The target, a HotDog domain-containing protein from Coniochaeta sp. 2T2.1: MRTWLAGIIPHITFVSSTPQSKDQNATVTFRFAVQPEHSNGFGNLHGGCNSTLFDFCTSAVLGMVNEPGFFFWFGVSRQLNVTYLKPVPVGESVLIESELVHIGKRMAHIKGRMRSERNGVLLCTCEHDKVNTDTNML

The starting design, an 80-residue minibinder: MPSLKEKFALLIAYFLLGESSPDDPSDPDDRLKFVEIIDDDDDKLRFKVKLGDGSSVYFEIEKVDEDKTTIYKFRVIDEE

Here is the predicted structure of the unmutated complex.
């Protein structure tokens, strides 16, 4: 593996999205197949890998709304908070659901949820605050 | 407006290059110099990301239609 992320990205699949509108927040959903190389010493998804997955998958929701001059490079993280509710075993397939809760000229607040694809059980949650890198012109 | 495939390529490049690069151009928009489209058709986008150490990582984004939905698969591929 040539970089940290090159070992994670090939196991992520984009599944679906919903657009931003006046009546709904933009969302994106990814699937991730947990591999042995992503595990901790107990056969479950390592917390650091879990946080990396949320970083990638929640940043992706900005793709539903970004354009040149506005979160075009997906901003920079100010805060990434992950809550680990249940273990995620190797061999599990998870859905990672990202929702753009709020976006303004400077700041975006994004919520993420990781669920078992098999039974829908909520495994982890995430809150991710990003800063628009194009804000120097405001 | 970039296509969804192109937006995923930008996202992958952003993550591999990080919020600052060792070759760190003073303008963040110069990051496009580190991304090269190799092949782009209706179903596949192949691209590479040039890293700060001079190495490159090669990717493929494949669009796959499944009944009622369209999914996108990501691969790390070998240098051709």
């Amino acid at each position: 593996m040539r970089t940290w992320l090159a070992g994670i990205i090939p196991h992520i699949t984009f599944v679906s999205s919903t657009p931003q509108s006046k009546d709904q927040n933009a969302t994106v959903t990814f699937r991730f197949a947990v591999q042995p190389e992503h595990s901790n010493g107990f056969g479950n998804l390592h917390g650091g890998c879990n946080s990396t997955l949320f970083d990638f998958c929640t940043s992706a929701v900005l793709g539903m709304v970004n354009e040149p001059g506005f979160f075009f490079w997906f901003g920079v993280s100010r805060q990434l908070n992950v809550t680990y509710l249940k273990p995620v075993p190797v061999g599990e397939s998870v859905l990672i659901e990202s929702e753009l809760v709020h976006i303004g000229k400077r700041m975006a607040h994004i919520k993420g949820r990781m669920r078992s694809e098999r039974n829908g059980v909520l495994l982890c949650t995430c809150e991710h605050d990003k800063v628009n890198t194009d804000t120097n012109m405001l | 407006m970039p296509s969804l495939k192109e937006k995923f390529a930008l996202l992958i490049a952003y993550f591999l290059l990080g919020e600052s690069s060792p070759d760190d151009p003073s303008d963040p928009d110069d990051r496009l110099k580190f991304v090269e489209i190799i092949d782009d058709d209706d179903d596949k986008l192949r691209f590479k990301v040039k890293l700060g150490d001079g190495s490159s990582v090669y990717f493929e984004i494949e669009k796959v239609d499944e009944d009622k939905t369209t999914i996108y698969k990501f691969r790390v591929i070998d240098e051709e």

The site was a largely hydrophobic patch formed by the target's helical residues L5, I9, F56 and A60 and its strand residues I12, F14 and F30, bordered by a loop carrying F72, W73 and F74. The binder met it mainly with its first helix and fourth strand. All structures and binding outcomes here were computed, not measured.

The first mutant combined K7Y and R31E. The binder's K7 had hydrogen-bonded to the target's G63 and N66, and its R31 had rested on the target's W73. Incorporating the pair was predicted to reduce affinity. E31 lay against the target's F72 and W73, but Y7 only grazed its neighbours. Losing the lysine's hydrogen bonds was a plausible cause, though the charge reversal may have contributed.

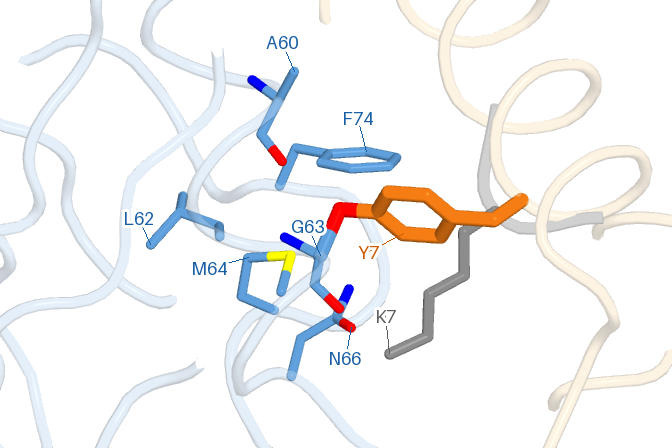
K7Y near the target's G63, N66 and F74, with the old side chain gray, the new one orange and target residues blue. Dashes in these pictures mark polar contacts in a single prediction; a bond that most other predictions lack is treated as absent in the text.

Next came V57Y and I71W, both in strands. V57 had brushed the target's T3 and A6, while I71 had leaned on its T13. Against the running best, this mutant likely lost on binding. Y57 reached the target's R2 and W71 added its R31, but the binder's E19 let go of the target's V76 and S77. The bulky rings may have disturbed the fit.

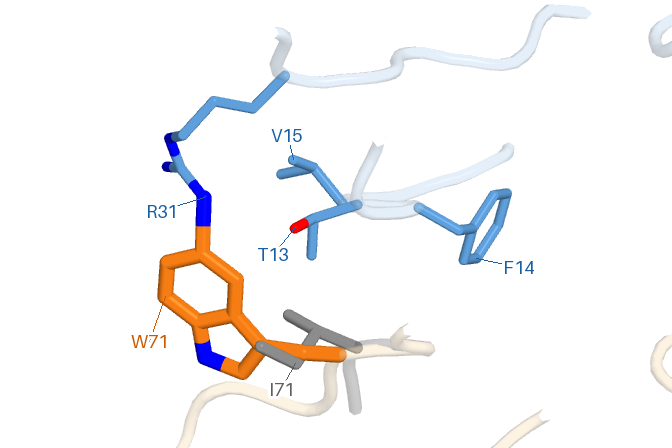
I71W beside the target's T13, F14, V15 and R31.

L51F was paired with Y72L. L51 had skimmed the target's T3, and Y72 had lain against its F14, sharing a backbone hydrogen bond. The changes rendered the binder about equally potent in the model. L72 kept both interactions, suggesting that a ring was dispensable here, and F51 remained marginal. The binder's E19 contacts vanished again, so their loss alone probably did not explain the earlier declines.

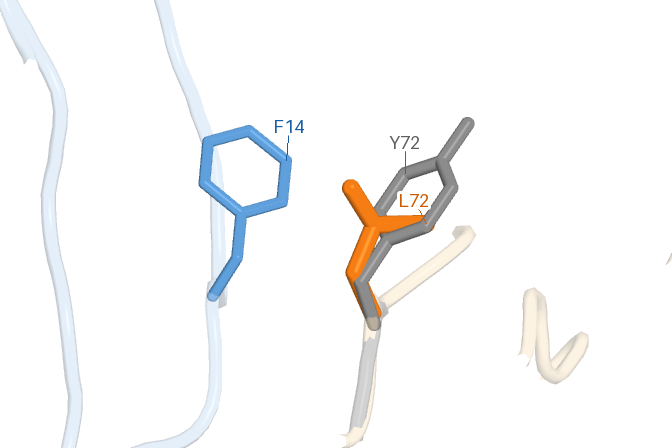
Y72L next to the target's F14.

Another mutant carried L16M and V76I. The binder's L16 had lightly touched the target's T3 and L5, and its V76 had sat on the target's A6 and P10. In silico, affinity was on par with the running best. M16 settled against the target's T3 and I76 kept the valine's partners, so these conservative swaps apparently offered little new.

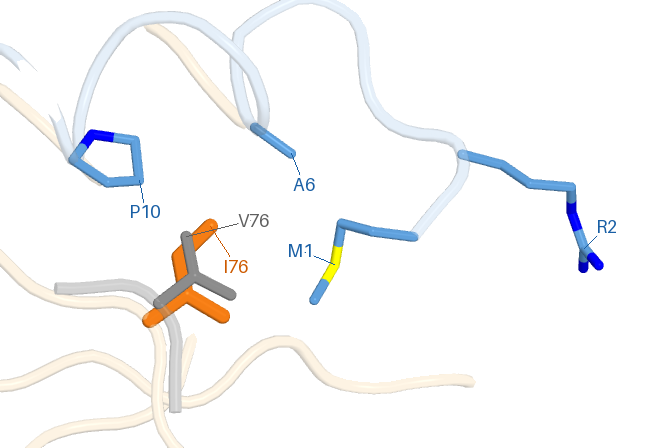
V76I with the target's M1, R2, A6 and P10.

L16I, D29P and I71V followed. L16 had been at the fringe of the target's T3 and L5, D29 had made no lasting contact, and I71 had met the target's T13. On this prediction, binding would be stronger, and the mutant became the running best. I16 now nestled against the target's L5, V71 kept its T13, and P29 stayed clear of the interface. Better helix packing or a loop stiffened by proline could have helped, but the changes were not separated.

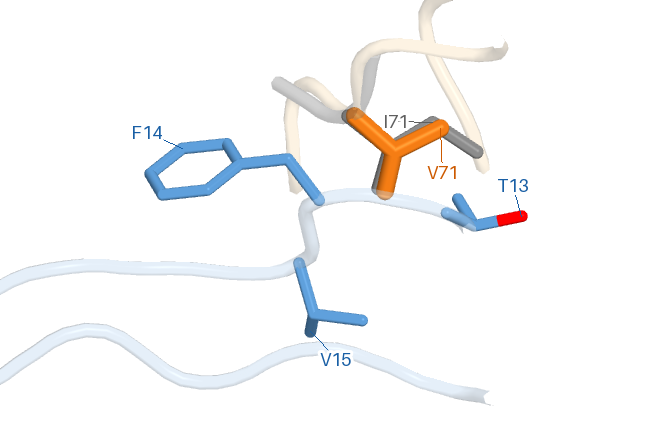
I71V alongside the target's T13, F14 and V15.

F8E, V57K and E66D were then made together. F8 had pressed against the target's F14 and F30, V57 had no stable partner, and E66 had just reached the target's R31. With these in place, predicted binding fell sharply. No reliable bound arrangement emerged. The likeliest explanation was the cost of burying a carboxylate against two phenylalanines.

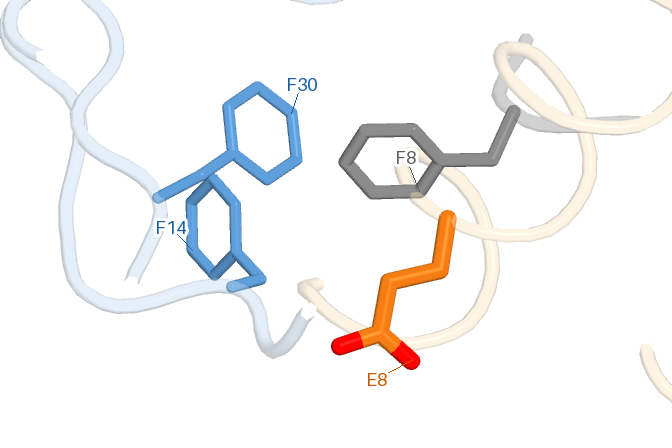
F8E by the target's F14 and F30.

The next changes were Y14K and D53N. Y14 had rested on the target's W73 and hydrogen-bonded to its G75 backbone and K130, while D53 had brushed the target's M1. Incorporating both was predicted to boost affinity, and they were carried forward. K14 kept the hydrogen bond to the target's G75 and lay along its W73 and F74, while N53 closed on its M1. Lysine's long hydrocarbon stem may have stood in for the ring, although the contacts did not fully explain the gain, since K14 also sat near the target's like-charged K130.

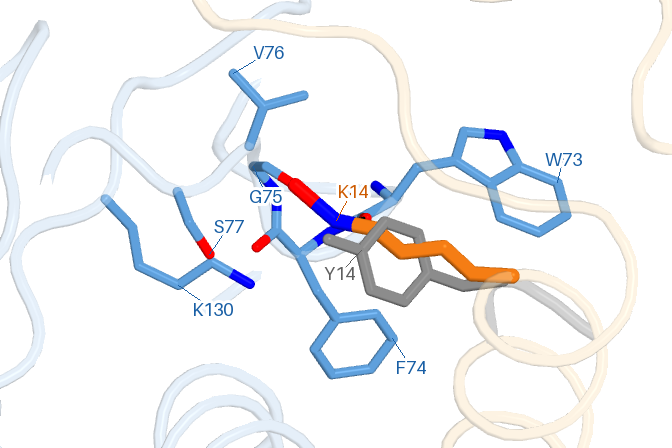
Y14K among the target's W73, F74, G75, V76 and K130.

Y72L, F74Y and R75A all altered the fourth strand. Y72 had paired with the target's F14, the binder's F74 had nested among the target's I9, I12, F30 and F56, and R75 had grazed its P10. Against the running best, this mutant likely lost by a wide margin. The binder shifted, L72 lost the backbone hydrogen bond, and Y74 touched only the target's A6 and I9. Since Y72L had been tolerated earlier, suspicion fell mainly on a hydroxyl entering an oily pocket.

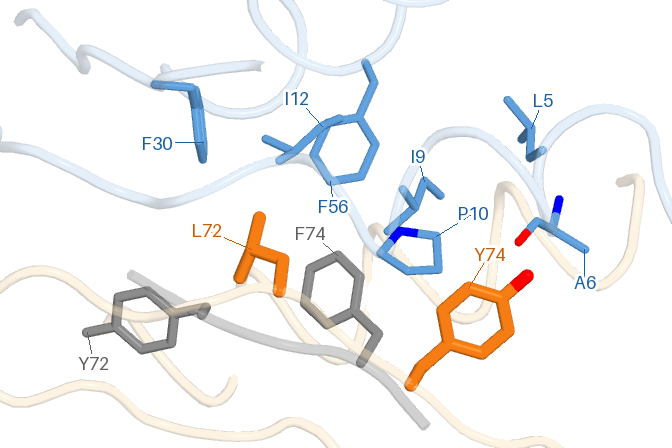
F74Y and Y72L, with the old binder laid onto the new pose, near the target's I9, I12, F30 and F56.

F8L came with E19D. F8 had contacted the target's F14 and F30, and E19 the target's V76. The pair rendered the binder more potent in the model, giving a new running best. Both replacements kept those partners, while the binder's L11 regained the target's S59 and its V71 reached the target's V15. The shorter side chains may have allowed closer seating, and leucine, unlike the earlier glutamate, kept position 8 hydrophobic.

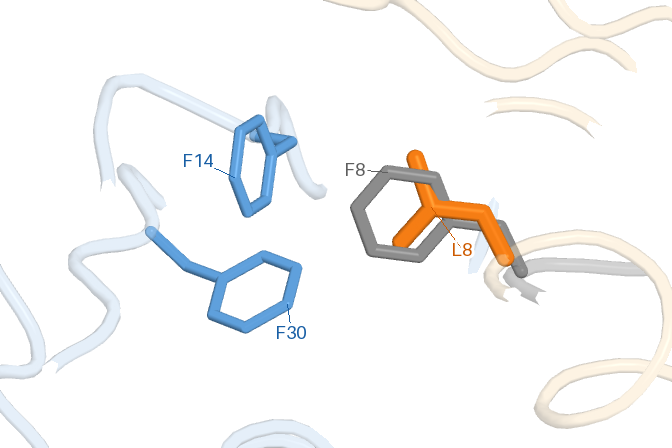
F8L against the target's F14 and F30.

L11M, K14R and Y72K were tried next. L11 had fitted among the target's F56, S59, A60 and F74, K14 had hydrogen-bonded to the backbone of its W73 and G75, and Y72 had paired with its F14. In silico, affinity declined steeply relative to the running best. The complex could not be placed with confidence. Methionine may have fitted the leucine's hollow poorly, or the new charge at 72 may have clashed with its nonpolar surroundings.

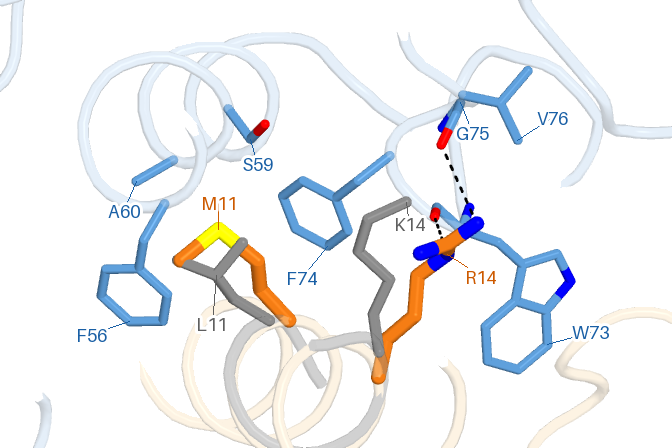
L11M and K14R with the target's F56, S59, A60, W73 and G75.

K7A, L51M and F74W formed another mutant. K7 had hydrogen-bonded to the target's G63 and N66, L51 had lain on its M1 and T3, and the binder's F74 had filled the hydrophobic pocket. On this prediction, binding would be much weaker. A7 lost the hydrogen bonds and M51 loosened. W74 gained contacts, including a hydrogen bond to the target's I9 backbone, but the binder's L8, I16 and V76 each lost a partner. The larger ring may have wedged the surfaces apart, compounding the loss at position 7.

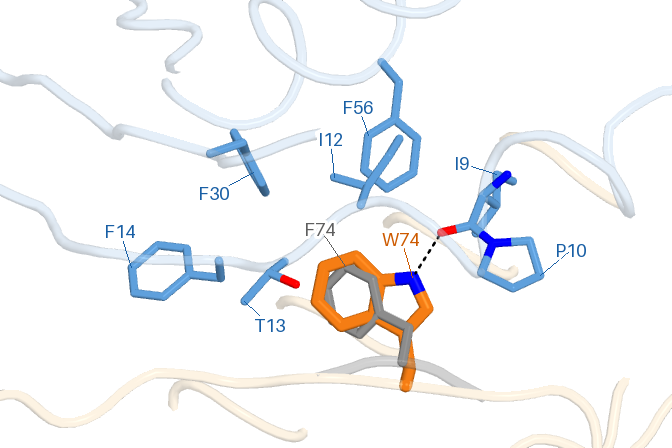
F74W amid the target's I9, I12, F14, F30 and F56.

L11K, F15T and F74K replaced three residues that all touched the target's F56. Among their other partners, L11 had met the target's A60, F15 its L5, and the binder's F74 its I9 and F30. With these changes in place, predicted binding fell drastically. No dependable pose was found, probably because two charges and a small polar group now occupied the hydrophobic heart of the interface.

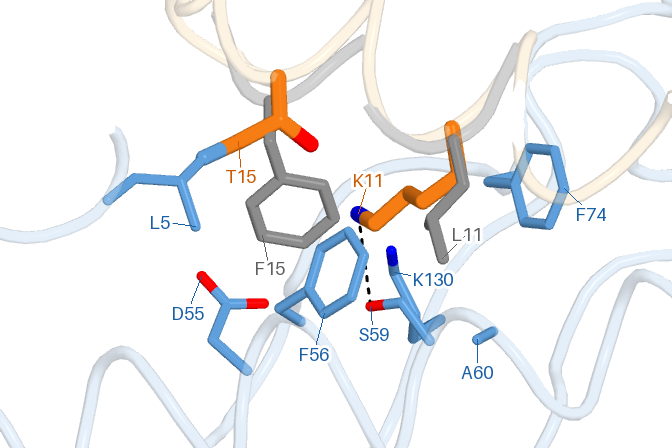
L11K and F15T near the target's L5, D55, F56, S59 and A60.

R31Q, Y72F and F74Y came next. The binder's R31 had rested on the target's W73, its Y72 on the target's F14, and its F74 in the pocket. Incorporating them was predicted to reduce affinity greatly. Q31 and F72 preserved their contacts, whereas Y74 lost the target's F30 and F56. This repeated the earlier tyrosine result in different company, strengthening the inference that the pocket disfavored a hydroxyl.

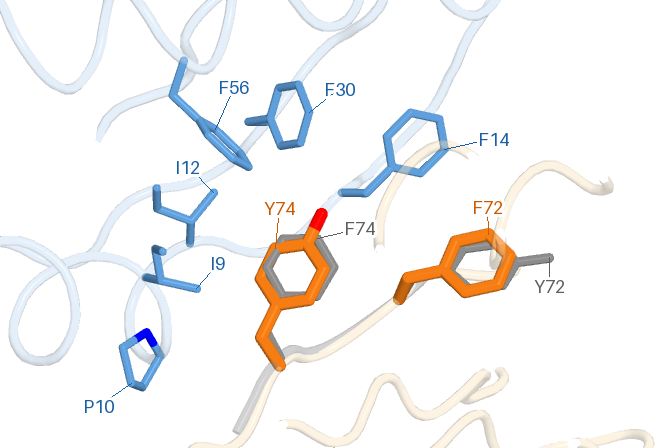
F74Y and Y72F with the target's I9, I12, F14, F30 and F56.

E36T was combined with V76I. E36 had no persistent target contact, and the binder's V76 had covered the target's A6 and P10. Against the running best, the mutant likely tied on binding. T36 stayed out of contact and I76 kept the same partners, again suggesting room for an extra methyl group but no reward for it.

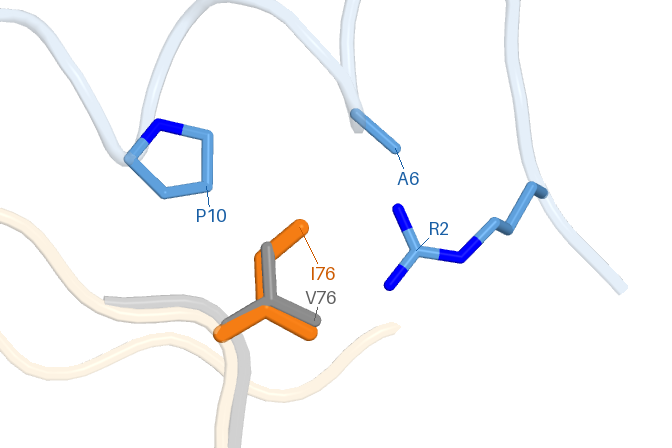
V76I beside the target's R2, A6 and P10.

P22I and V57M followed. P22 had lain in a loop with no steady partner, while V57 had skirted the target's M1, T3 and A6. These rendered the binder neither more nor less potent, as modelled. I22 found no partner and M57 leaned on the target's T3, but the binder's I16 and V76 each lost a contact. Small gains and losses at the rim may have cancelled.

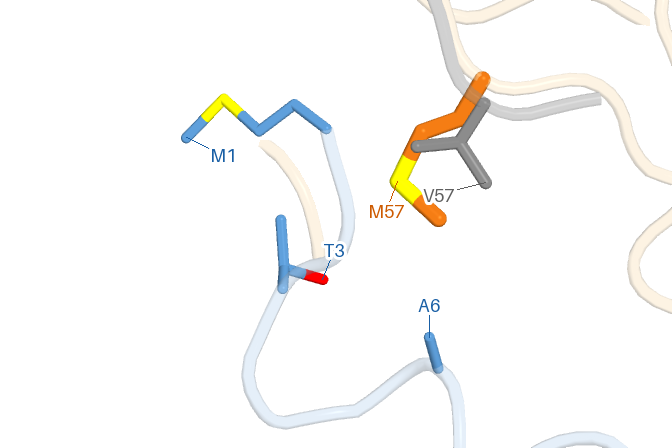
V57M near the target's M1, T3 and A6.

K7F, F15L and V57S were made together. K7 had bonded to the target's G63 and N66, F15 had spanned its L5, D55, F56 and S59, and V57 had been peripheral. In silico, affinity declined relative to the running best. F7 lay against the target's A60, G63 and F74 without hydrogen bonding, L15 reached its I9 but gave up D55 and S59, and S57 hardly touched anything. The new nonpolar contacts apparently could not repay those losses.

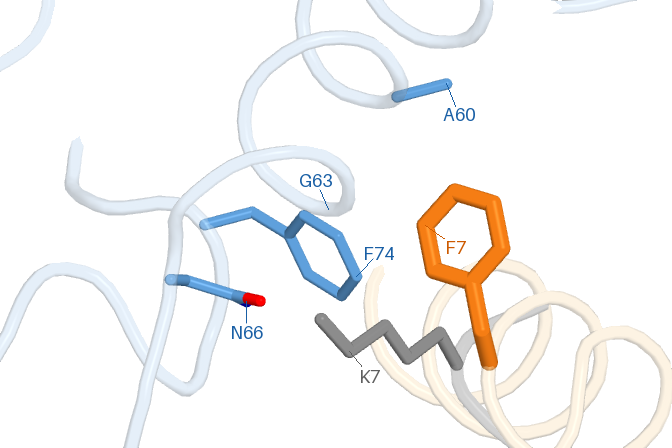
K7F with the target's A60, G63, N66 and F74.

V57M was also tried with K73E. V57 had brushed the target's M1, T3 and A6, and K73 its T13. On this prediction, binding would be essentially no different. Both new residues made the same faint contacts, so even a charge reversal seemed tolerable this far toward the edge.

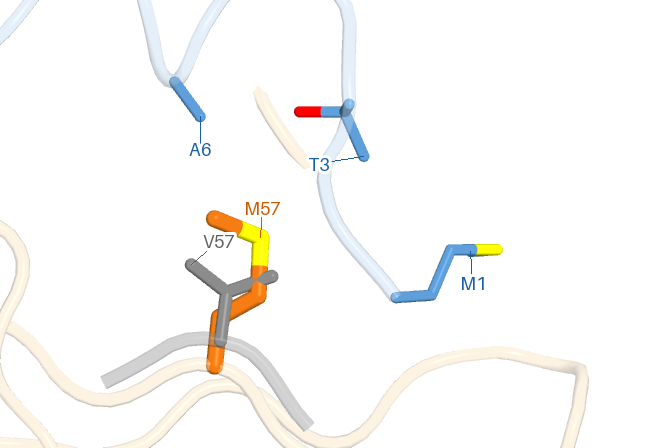
V57M by the target's M1, T3 and A6.

The best design overall carried F8L, Y14K, L16I, E19D, D29P, D53N and I71V. It was predicted to bind far better than the start, with a confidently modelled interface.

Its sequence: MPSLKEKLALLIAKFILGDSSPDDPSDPPDRLKFVEIIDDDDDKLRFKVKLGNGSSVYFEIEKVDEDKTTVYKFRVIDEE

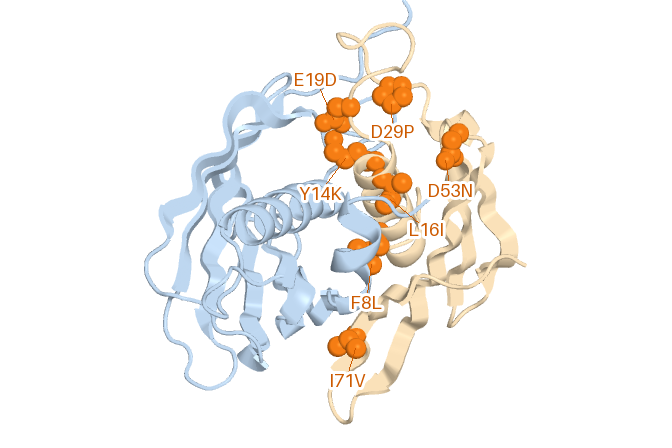
The final complex, with the target pale blue, the binder pale orange and side chains that differ from the start as orange spheres.

For this target, the predictions favored a closely fitted hydrophobic core: binder L11, I12, F15 and F74 around the target's F56, and a nonpolar residue such as leucine at position 8 against its F14 and F30. Around that core, they favored K7 and K14 hydrogen-bonding to the target's loop and the backbone near it, a hydrophobic residue at 72 pairing with the target's F14, and compact aliphatic side chains at 16, 71 and 76. Binder positions 22, 36 and 73 appeared permissive. The predictions argued against charges in the core, tyrosine or tryptophan at 74, replacing K7, and large rings at 57 and 71 together. Because every change travelled with others, these preferences remained inferences, firmest at binder positions 7 and 74, where every replacement accompanied weaker predicted binding.